Exploring a nanobody interface with a BppU N-terminal domain protein

The target is a BppU N-terminal domain-containing protein from Sphingobium jiangsuense.

Target sequence: MRTERMDIRVYRNADYCEDWQLNDNIGAPIDLTGCTLDLKIRANAGQGSIVAAATIDLHDPENGIFTVTIDGASLSSVAGAGEIIRLAYDLRVTYPDGIQAIPVAGHIILTPGVTY

Starting nanobody, numbered sequentially along the chain: QVQLQESGGGVVGPGGSLRLACAFSGRTAKNMVLAWFRQTPGEERDFVAAISSSGLMISYGDFVEGRFTITRDNAKNTVNLQMNFLKPEDTADYYCAAGRRIVVGGGPDYWGQGTQVTVSS

Modelled complex:
């Protein structure tokens, strides 16, 4: 499975909540039945403490469809509240046999909000 | 049914700018993720940008490097891609696309006809 690069904009004063679908290299939906999905956010890839983790609801595993939720509040401890901050993330899929893949990686673009 | 029609492609020199527009129609298009993809001959389509129905969730392909901006106007039924600092490697057919989800691998359910962007010296 090839790793795609995708950045996600998240506002500090709002939640990110969107359905995702994973397809294989030929464009067919991946059957995620029995898989575990993790999305973790760190200041830098491979270093430091976990800043936050997404909540993933694998509500349609046979079609590779799940909801990714990132609470803006879970990122409240990130310094630089008046600035745009780039945080590293990836999505890891663990298959029933224990094999792990990273279908997508990139940055969370943490953006200051206006309404408090 | 969702229909998508691109416009605004053309020829520009390196470092130049172009603004692509996509007119969309259909009752459900306002509720969809709208996206831009690009394709060079003999290659797979590359993700350029996506914007959620609310406009609050925006994603870009890594190669964009802050040079492109996606916007949508549901009142005018358009999605736009402002492309700045264009490079020869940005030469491609650009497609407007729509779907209900963020898709990793493959592509959205609905596609436009494409508009050619050529960046040449």
């Amino acid at each position: 499975m090839r790793t795609e690069r995708m950045d996600i904009r998240v506002y500090r004063n709002a939640d990110y909540c969107e359905d995702w679908q994973l397809n294989d290299n030929i464009g067919a939906p991946i059957d995620l039945t029995g898989c575990t999905l993790d999305l973790k956010i760190r200041a830098n890839a491979g270093q430091g403490s976990i800043v936050a983790a997404a909540t993933i609801d694998l509500h349609d595993p046979e079609n590779g469809i799940f909801t990714v939720t990132i609470d803006g509040a879970s990122l409240s401890s990130v310094a630089g509240a008046g600035e745009i901050i780039r945080l590293a993330y990836d999505l890891r899929v663990t298959y029933p046999d224990g094999i792990q893949a990273i279908p997508v990686a990139g940055h969370i673009i943490l953006t200051p909000g206006v309404t408090y | 049914q969702v229909q998508l029609q691109e416009s605004g492609g053309g020829v520009v020199g390196p470092g130049g700018s172009l603004r692509l527009a996509c007119a969309f129609s259909g009752r459900t298009a306002k509720n969809m993720v709208l996206a831009w993809f690009r394709q060079t001959p003999g290659e797979e389509r590359d993700f350029v940008a996506a914007i959620s129905s609310s406009g609050l969730m925006i994603s870009y392909g890594d190669f964009v490097e802050g040079r492109f901006t996606i916007t949508r106007d549901n009142a005018k039924n358009t999605v736009n891609l402002q492309m700045n600092f264009l490079k020869p490697e940005d030469t491609a057919d650009y497609y407007c696309a729509a779907g209900r989800r963020i898709v990793v691998g493959g592509g959205p359910d609905y596609w436009g006809q494409g508009t050619q962007v050529t960046v040449s010296s």

Every structure and binding outcome here comes from computation rather than experiment.

Carrying Val103 to Gln and Val104 to Ile in CDR3, the binder is predicted to bind better than the starting sequence. Val103 only grazes the target's Gln21 and Asn23, whereas glutamine's longer, polar side chain hydrogen bonds to both. Ile104 keeps valine's backbone hydrogen bonds to those residues and its packing against the target's Glu4, Leu22 and Val104, while also reaching Met6, Trp20 and Pro103. An extra carbon plausibly fills this largely hydrophobic patch better, though either mutation could drive the gain.

The binder's framework engages too: Phe47 packs against the target's Met6, Tyr60 pairs backbones with Asp7, and Asp62 forms a salt bridge with Arg5. This mutant becomes the parent sequence.

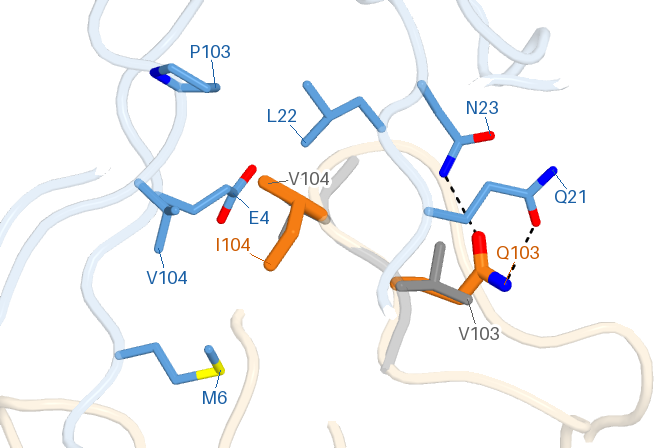
Val103 to Gln and Val104 to Ile beside the target's Met6, Gln21, Leu22 and Asn23, with old side chains gray, new ones orange and target residues blue. Here and below, any dashes link polar atoms that lie close in one sampled model; some don't hold up in repeat predictions, and the text doesn't count them.

Should Ser52 to His and Ser59 to Val be made in CDR2, with Ile102 to Thr and Gly105 to Arg in CDR3, predicted recognition of the target will deteriorate sharply. No reliable bound structure emerges. In the parent, Ile102 lies against the target's Met6 and Trp20, which polar threonine may suit less well, but any of these mutations could be responsible. The parent stays.

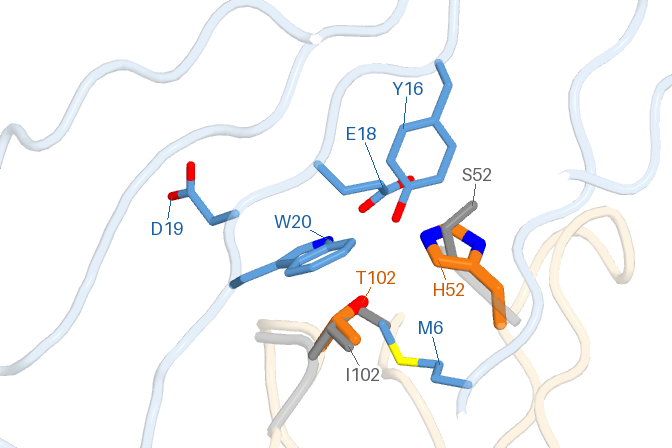
Ile102 to Thr and Ser52 to His, with the target's Met6, Glu18 and Trp20.

When introduced into this binder, Leu56 to Lys and Gly106 to Pro severely impair predicted binding. The mutant cannot be placed with confidence, although the original residues only brush the target, Leu56 at Tyr11 and Gly106 at Asn23 and Gly27. Those contacts explain little, but proline may deny CDR3 a backbone shape that glycine allows.

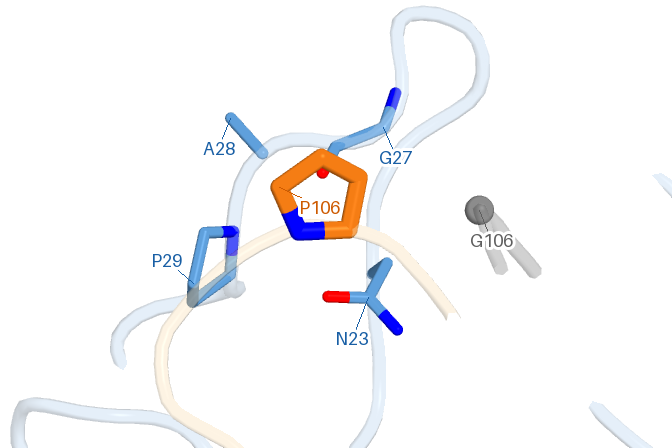
Gly106 to Pro overlaid on the parent's pose, near the target's Asn23 and Gly27.

The binder bearing Ser52 to Thr, Met57 to Leu, Ile104 to Lys and Gly106 to His is predicted to stick to the target far worse than the parent sequence. Its bound position is unresolved. Lysine is a natural suspect, since it brings a charge to the patch around the target's Met6, Trp20 and Leu22, but it is not tested alone.

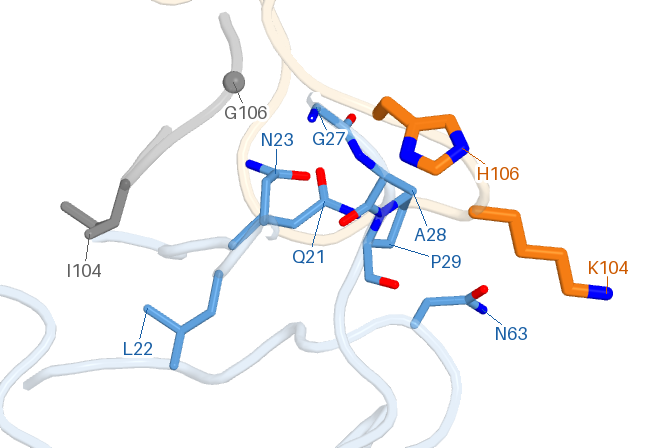
Ile104 to Lys and Gly106 to His overlaid on the parent's pose, by the target's Gln21, Leu22 and Asn23.

Swapping in Met57 to Val, Ile58 to Thr, Arg101 to Tyr and Ile102 to Val is expected to leave a much weaker binder, with no dependable pose. These mutations disturb both loops at once. In CDR2, Met57 packs against the target's Tyr16 and Glu18, and Ile58 pairs backbones with Arg9. In CDR3, Arg101 rests on the target's Asp19 and Ile65, and Ile102 on Met6 and Trp20. Their effects cannot be separated here.

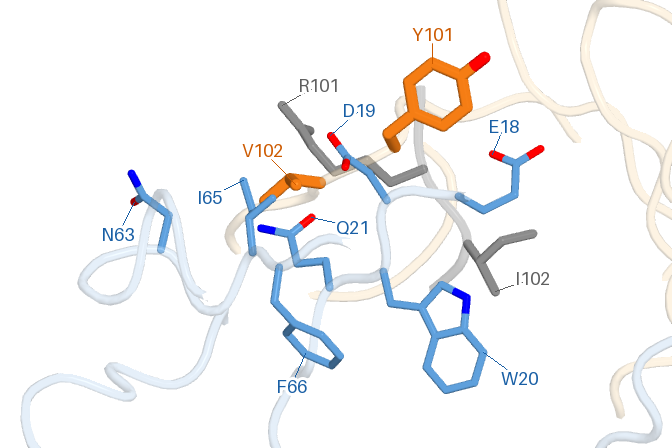
Arg101 to Tyr and Ile102 to Val overlaid on the parent's pose, with the target's Asp19, Trp20 and Ile65.

The likely effect of Met57 to Val alone is that binding gets weaker. Valine still touches the target's Tyr16 but no longer reaches Glu18, and the neighboring binder residue, Ile58, loses its backbone hydrogen bond to Arg9. A new contact between the binder's Glu44 and the target's Asn25 does not compensate. Long, flexible methionine seems to fit here better than a short, branched side chain, so the parent keeps it.

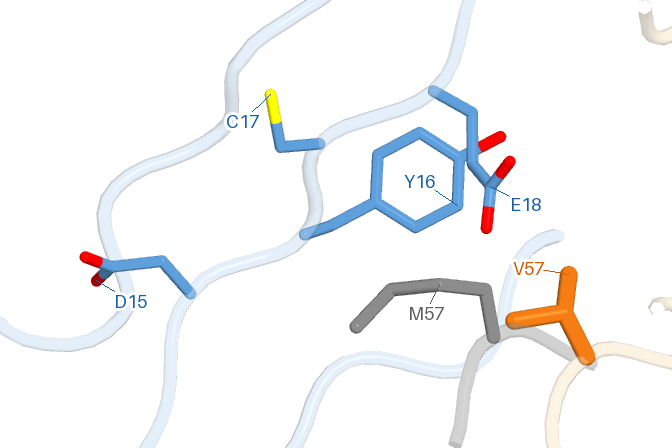
Met57 to Val beside the target's Tyr16 and Glu18.

Carrying Met57 to Val together with Gly106 to His, the binder is predicted to bind far worse than the parent sequence. Valine alone still gives a modelled complex, but adding histidine leaves no convincing one. That implicates position 106, at least in this background, where the loop may need glycine's small size or flexibility.

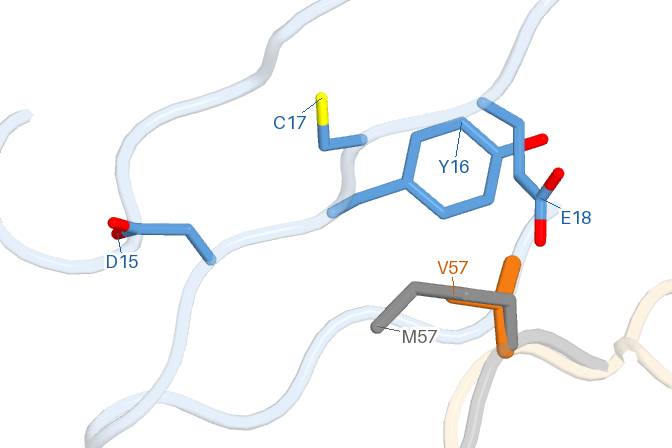
Met57 to Val overlaid on the parent's pose, near the target's Tyr16 and Glu18.

Should Ser59 to Arg be made, recognition of the target is expected to deteriorate drastically. This mutation alone is enough to leave the docking uncertain. The binder's Ser59 sits against the target's Met6, and a long, charged arginine probably cannot be accommodated there. The parent is unchanged.

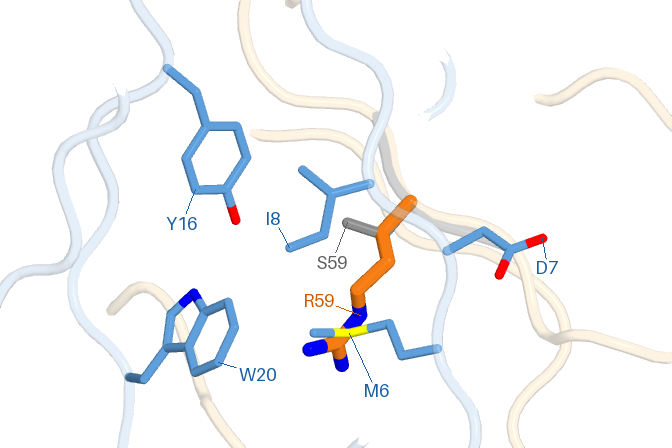
Ser59 to Arg overlaid on the parent's pose, among the target's Met6, Ile8, Tyr16 and Trp20.

When introduced into this binder, Gly107 to Asn greatly improves predicted binding. Neither residue makes lasting contact with the target, and the only addition is distant, with the binder's Met57 now touching the target's Cys17. The contacts do not explain so large a gain, though asparagine might help CDR3 settle into its bound shape. This mutant is the new parent sequence.

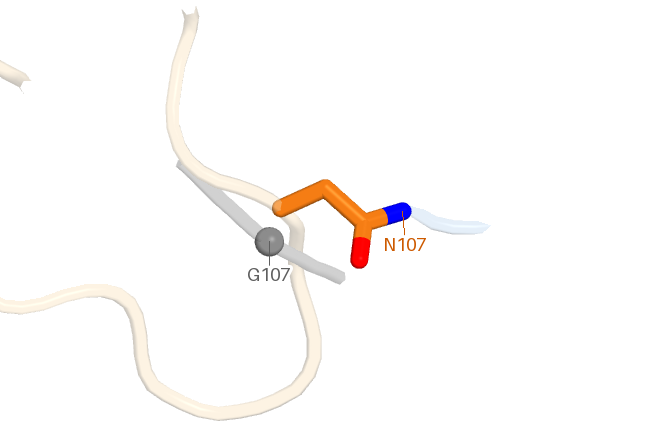
Gly107 to Asn, with no target residue close enough to be drawn.

The binder bearing Met57 to Val and Ile102 to Val is predicted to stick far worse than this parent. Val102 keeps its backbone hydrogen bonds to the target's Asp19 and Gln21 and its packing on Met6 and Trp20, but loses Glu18. Val57 holds on to the target's Tyr16 while trading Cys17 for Met6 and Ile8.

CDR2 appears to slip along the target: the binder's Ile58 now pairs with Asp7, and Leu56 takes over the pairing with Arg9. The binder also loses Phe47's packing on Met6 and Glu44's salt bridge with Arg2. Shortening both side chains may let the interface slide into a poorer arrangement.

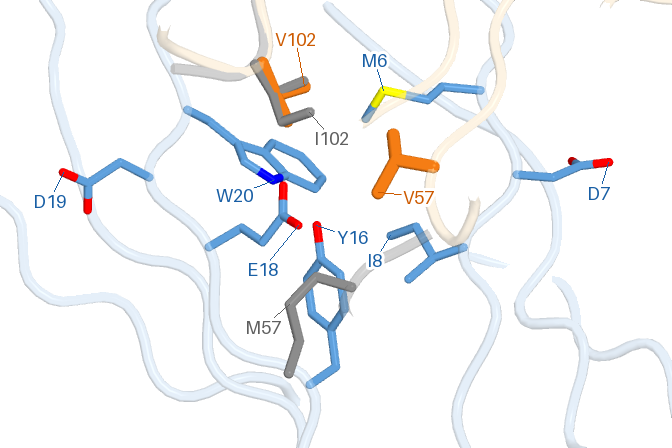
Met57 to Val and Ile102 to Val, with the target's Met6, Ile8, Tyr16, Glu18 and Trp20.

Swapping in Ser52 to Asn, Ile58 to Thr, Ser59 to Asn and Arg101 to Thr is expected to leave a stronger binder. Ser52 hardly meets the target's Glu18, while asparagine hydrogen bonds to it. Asn59 keeps serine's contact with the target's Met6 and adds packing and a hydrogen bond with Tyr16. Thr58 preserves the backbone pairing with Arg9, and Thr101 rests on Asp19 and Ile65 as arginine does.

Elsewhere, the binder's Ile104 gains packing on the target's Gln21, and Met57 leaves Cys17. The asparagines, compact yet able to reach polar partners, are plausible sources of the gain, although no mutation is isolated. All four carry forward into the parent sequence.

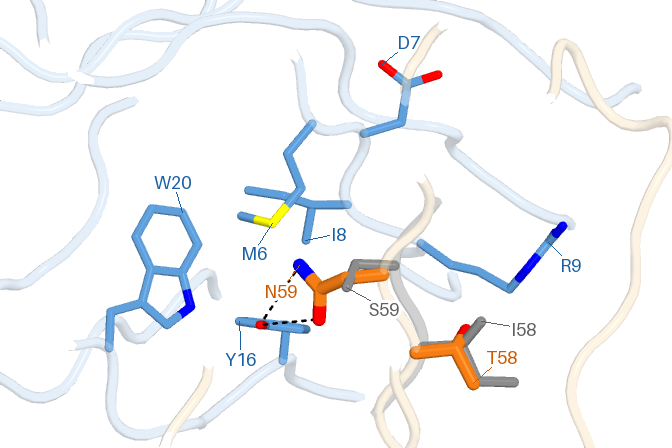
Ser59 to Asn and Ile58 to Thr beside the target's Met6, Arg9 and Tyr16.

The likely effect of Asn52 to Gln, Leu56 to Gln, Thr58 to Asn and Gln103 to Glu is that binding gets much weaker. No trustworthy complex is modelled. Lengthening residue 52 could misalign its hydrogen bond to the target's Glu18, and glutamate at 103 lacks the side-chain hydrogen bond donor that glutamine can offer Gln21 or Asn23. Both explanations remain tentative.

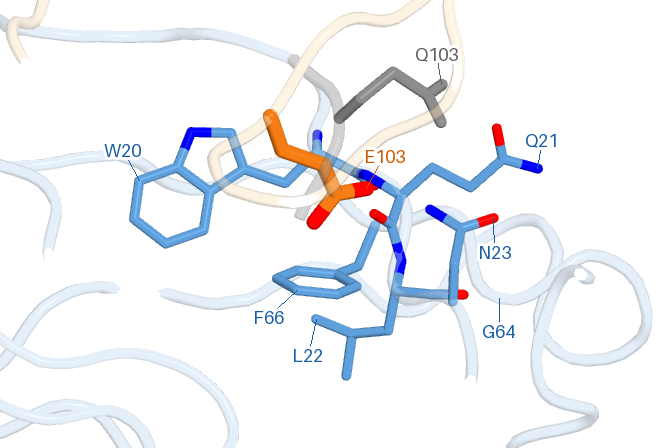
Gln103 to Glu overlaid on the parent's pose, near the target's Gln21 and Asn23.

Carrying Thr101 to Tyr, the binder is predicted to bind far worse than the parent sequence. Tyrosine retains the target's Asp19 and Ile65 and adds Gln21, while the binder's Ile104 picks up Pro103. However, the binder loses the contacts of Phe47 with Met6, Met57 with Asp15, and Thr58 with Arg9. Since long, flexible arginine is tolerated at 101, the rigid ring seems a likelier problem than length. Threonine stays.

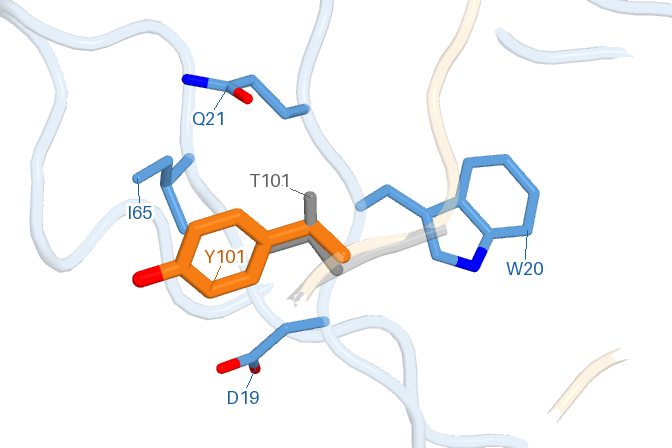
Thr101 to Tyr against the target's Asp19, Gln21 and Ile65.

Should Thr101 to Lys, Ile102 to Ser, Ile104 to Tyr and Gly105 to Asn be made, predicted recognition will deteriorate severely. The mutant finds no credible binding position. It replaces both isoleucines that pack on the target's Met6 and Trp20, one with a small polar residue and one with a bulky ring, which probably spoils that fit.

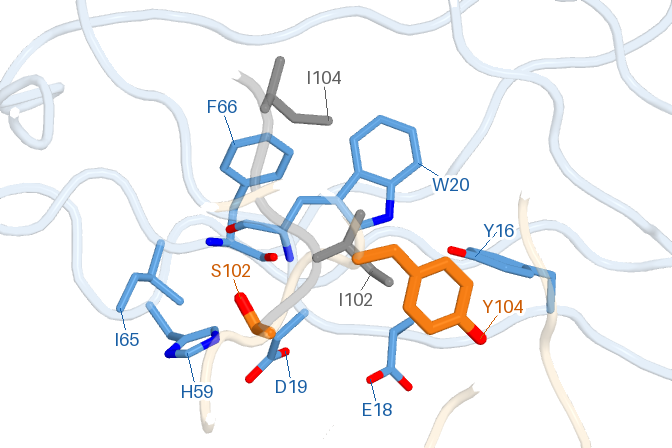
Ile104 to Tyr and Ile102 to Ser overlaid on the parent's pose, with the target's Glu18, Asp19 and Trp20.

When introduced into this binder, Asn52 to Ser, Met57 to Val, Gly99 to Ala and Ile102 to Val strongly impair predicted binding. The placement is too uncertain to read new contacts. The mutant gives up the asparagine that bonds to the target's Glu18 and repeats the unfavorable valine pair. Gly99 has no steady target contact, so alanine's role is unclear.

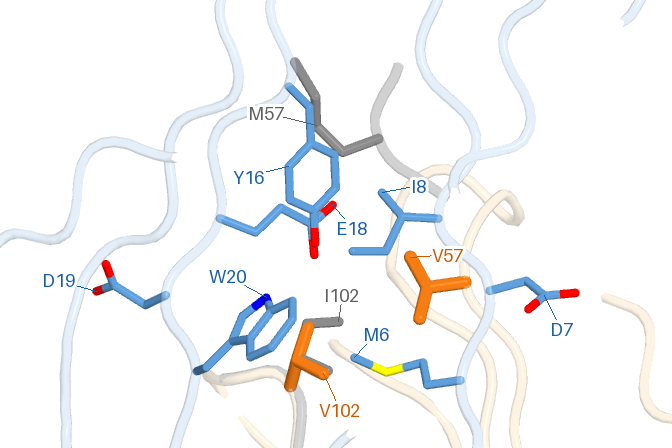
Met57 to Val and Ile102 to Val among the target's Met6, Tyr16, Glu18 and Trp20.

The binder bearing just Met57 to Val and Ile102 to Val is expected to stick far worse than the current parent, again without a reliable pose. The pair therefore suffices for a large loss even with Asn52 and Gly99 intact. Shorter side chains presumably cover less of the target around Asp15, Tyr16 and Glu18.

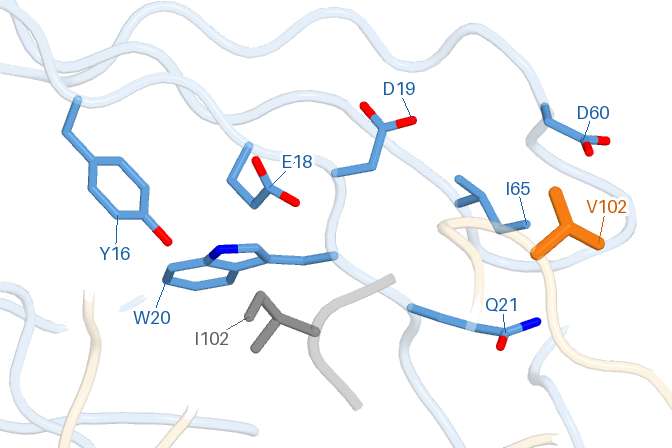
Ile102 to Val overlaid on the parent's pose, beside the target's Glu18, Asp19 and Trp20.

Swapping in Asn59 to Ser and Thr101 to Tyr is predicted to leave a weaker binder. Serine keeps the target's Met6 but gives up the packing and hydrogen bond with Tyr16. Tyr101 again reaches the target's Gln21, while the binder's Ile104 stops packing on it. The loss is milder than with tyrosine alone, which suggests that these mutations do not simply add up. The parent stands.

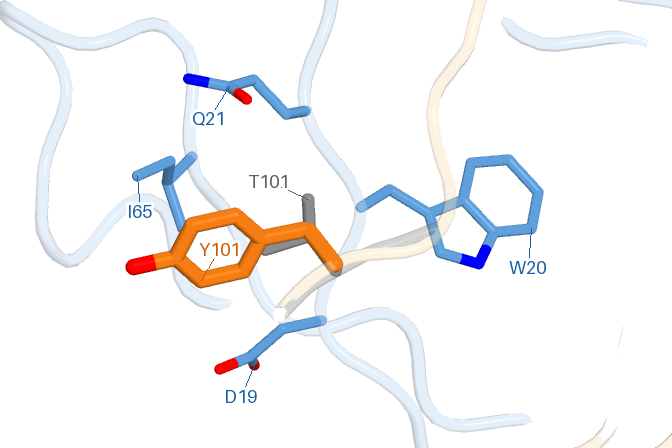
Thr101 to Tyr with the target's Asp19, Trp20, Gln21 and Ile65.

The likely effect of Val33 to Gly in CDR1, Asn59 to Arg, Ile104 to Thr and Gly105 to Arg is that binding gets far weaker. No well-defined complex results. Arginine at 59 is already damaging alone in an earlier parent, and threonine at 104 offers less hydrophobic surface to the target's Met6, Trp20 and Leu22. Val33 and Gly105 touch the target only lightly, and their contributions are unknown.

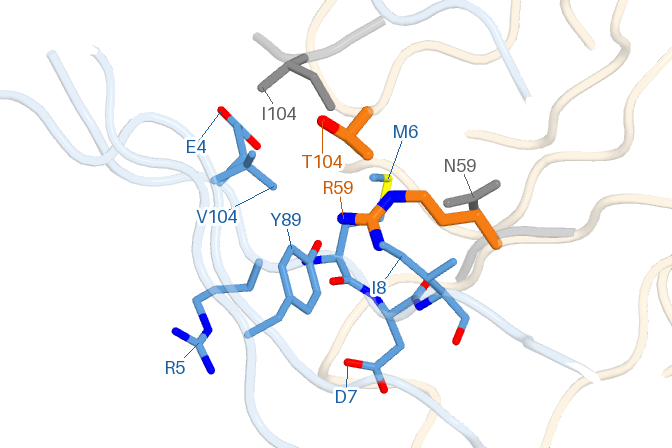
Ile104 to Thr and Asn59 to Arg overlaid on the parent's pose, near the target's Glu4, Met6 and Ile8.

The best design overall combines Asn52, Thr58, Asn59, Thr101, Gln103, Ile104 and Asn107. It has a confidently modelled interface and is predicted to bind far better than the starting nanobody.

Final sequence: QVQLQESGGGVVGPGGSLRLACAFSGRTAKNMVLAWFRQTPGEERDFVAAINSSGLMTNYGDFVEGRFTITRDNAKNTVNLQMNFLKPEDTADYYCAAGRTIQIGGNPDYWGQGTQVTVSS

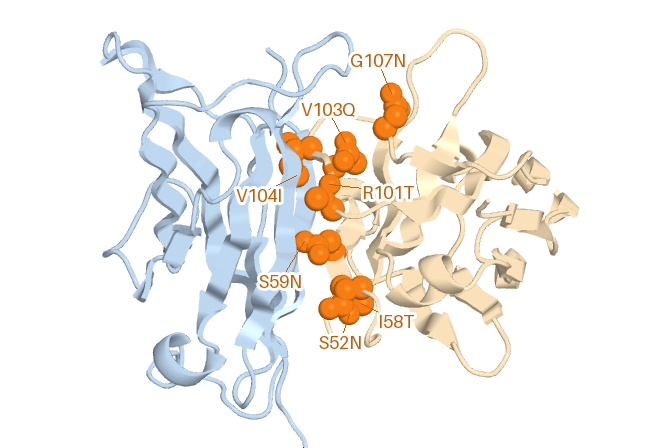
The final complex, with the target pale blue, the binder pale orange and side chains that differ from the start shown as orange spheres.

The predictions favor a binder that pairs backbones with two stretches of the target: binder residues 58, 60 and 62 with Arg9, Asp7 and Arg5, and residues 102 and 104 with Asp19, Gln21 and Asn23. Hydrophobic side chains do much of the packing, with Ile102 and Ile104 on the target's Met6 and Trp20, Phe47 on Met6, and a long Met57 on Tyr16.

Around that core, the favored design places polar residues within reach of target partners: Asn52 for Glu18, Asn59 for Tyr16, Gln103 for Gln21 and Asn23, and Asp62 for Arg5. Asn107 is favored despite making no steady contact. The clearest things to avoid are arginine at 59, tyrosine at 101 and valine at 57, especially alongside valine at 102. Replacing Gly105 or Gly106, or putting polar or charged residues at 102 or 104, also looks risky, though that evidence comes only from combined mutations.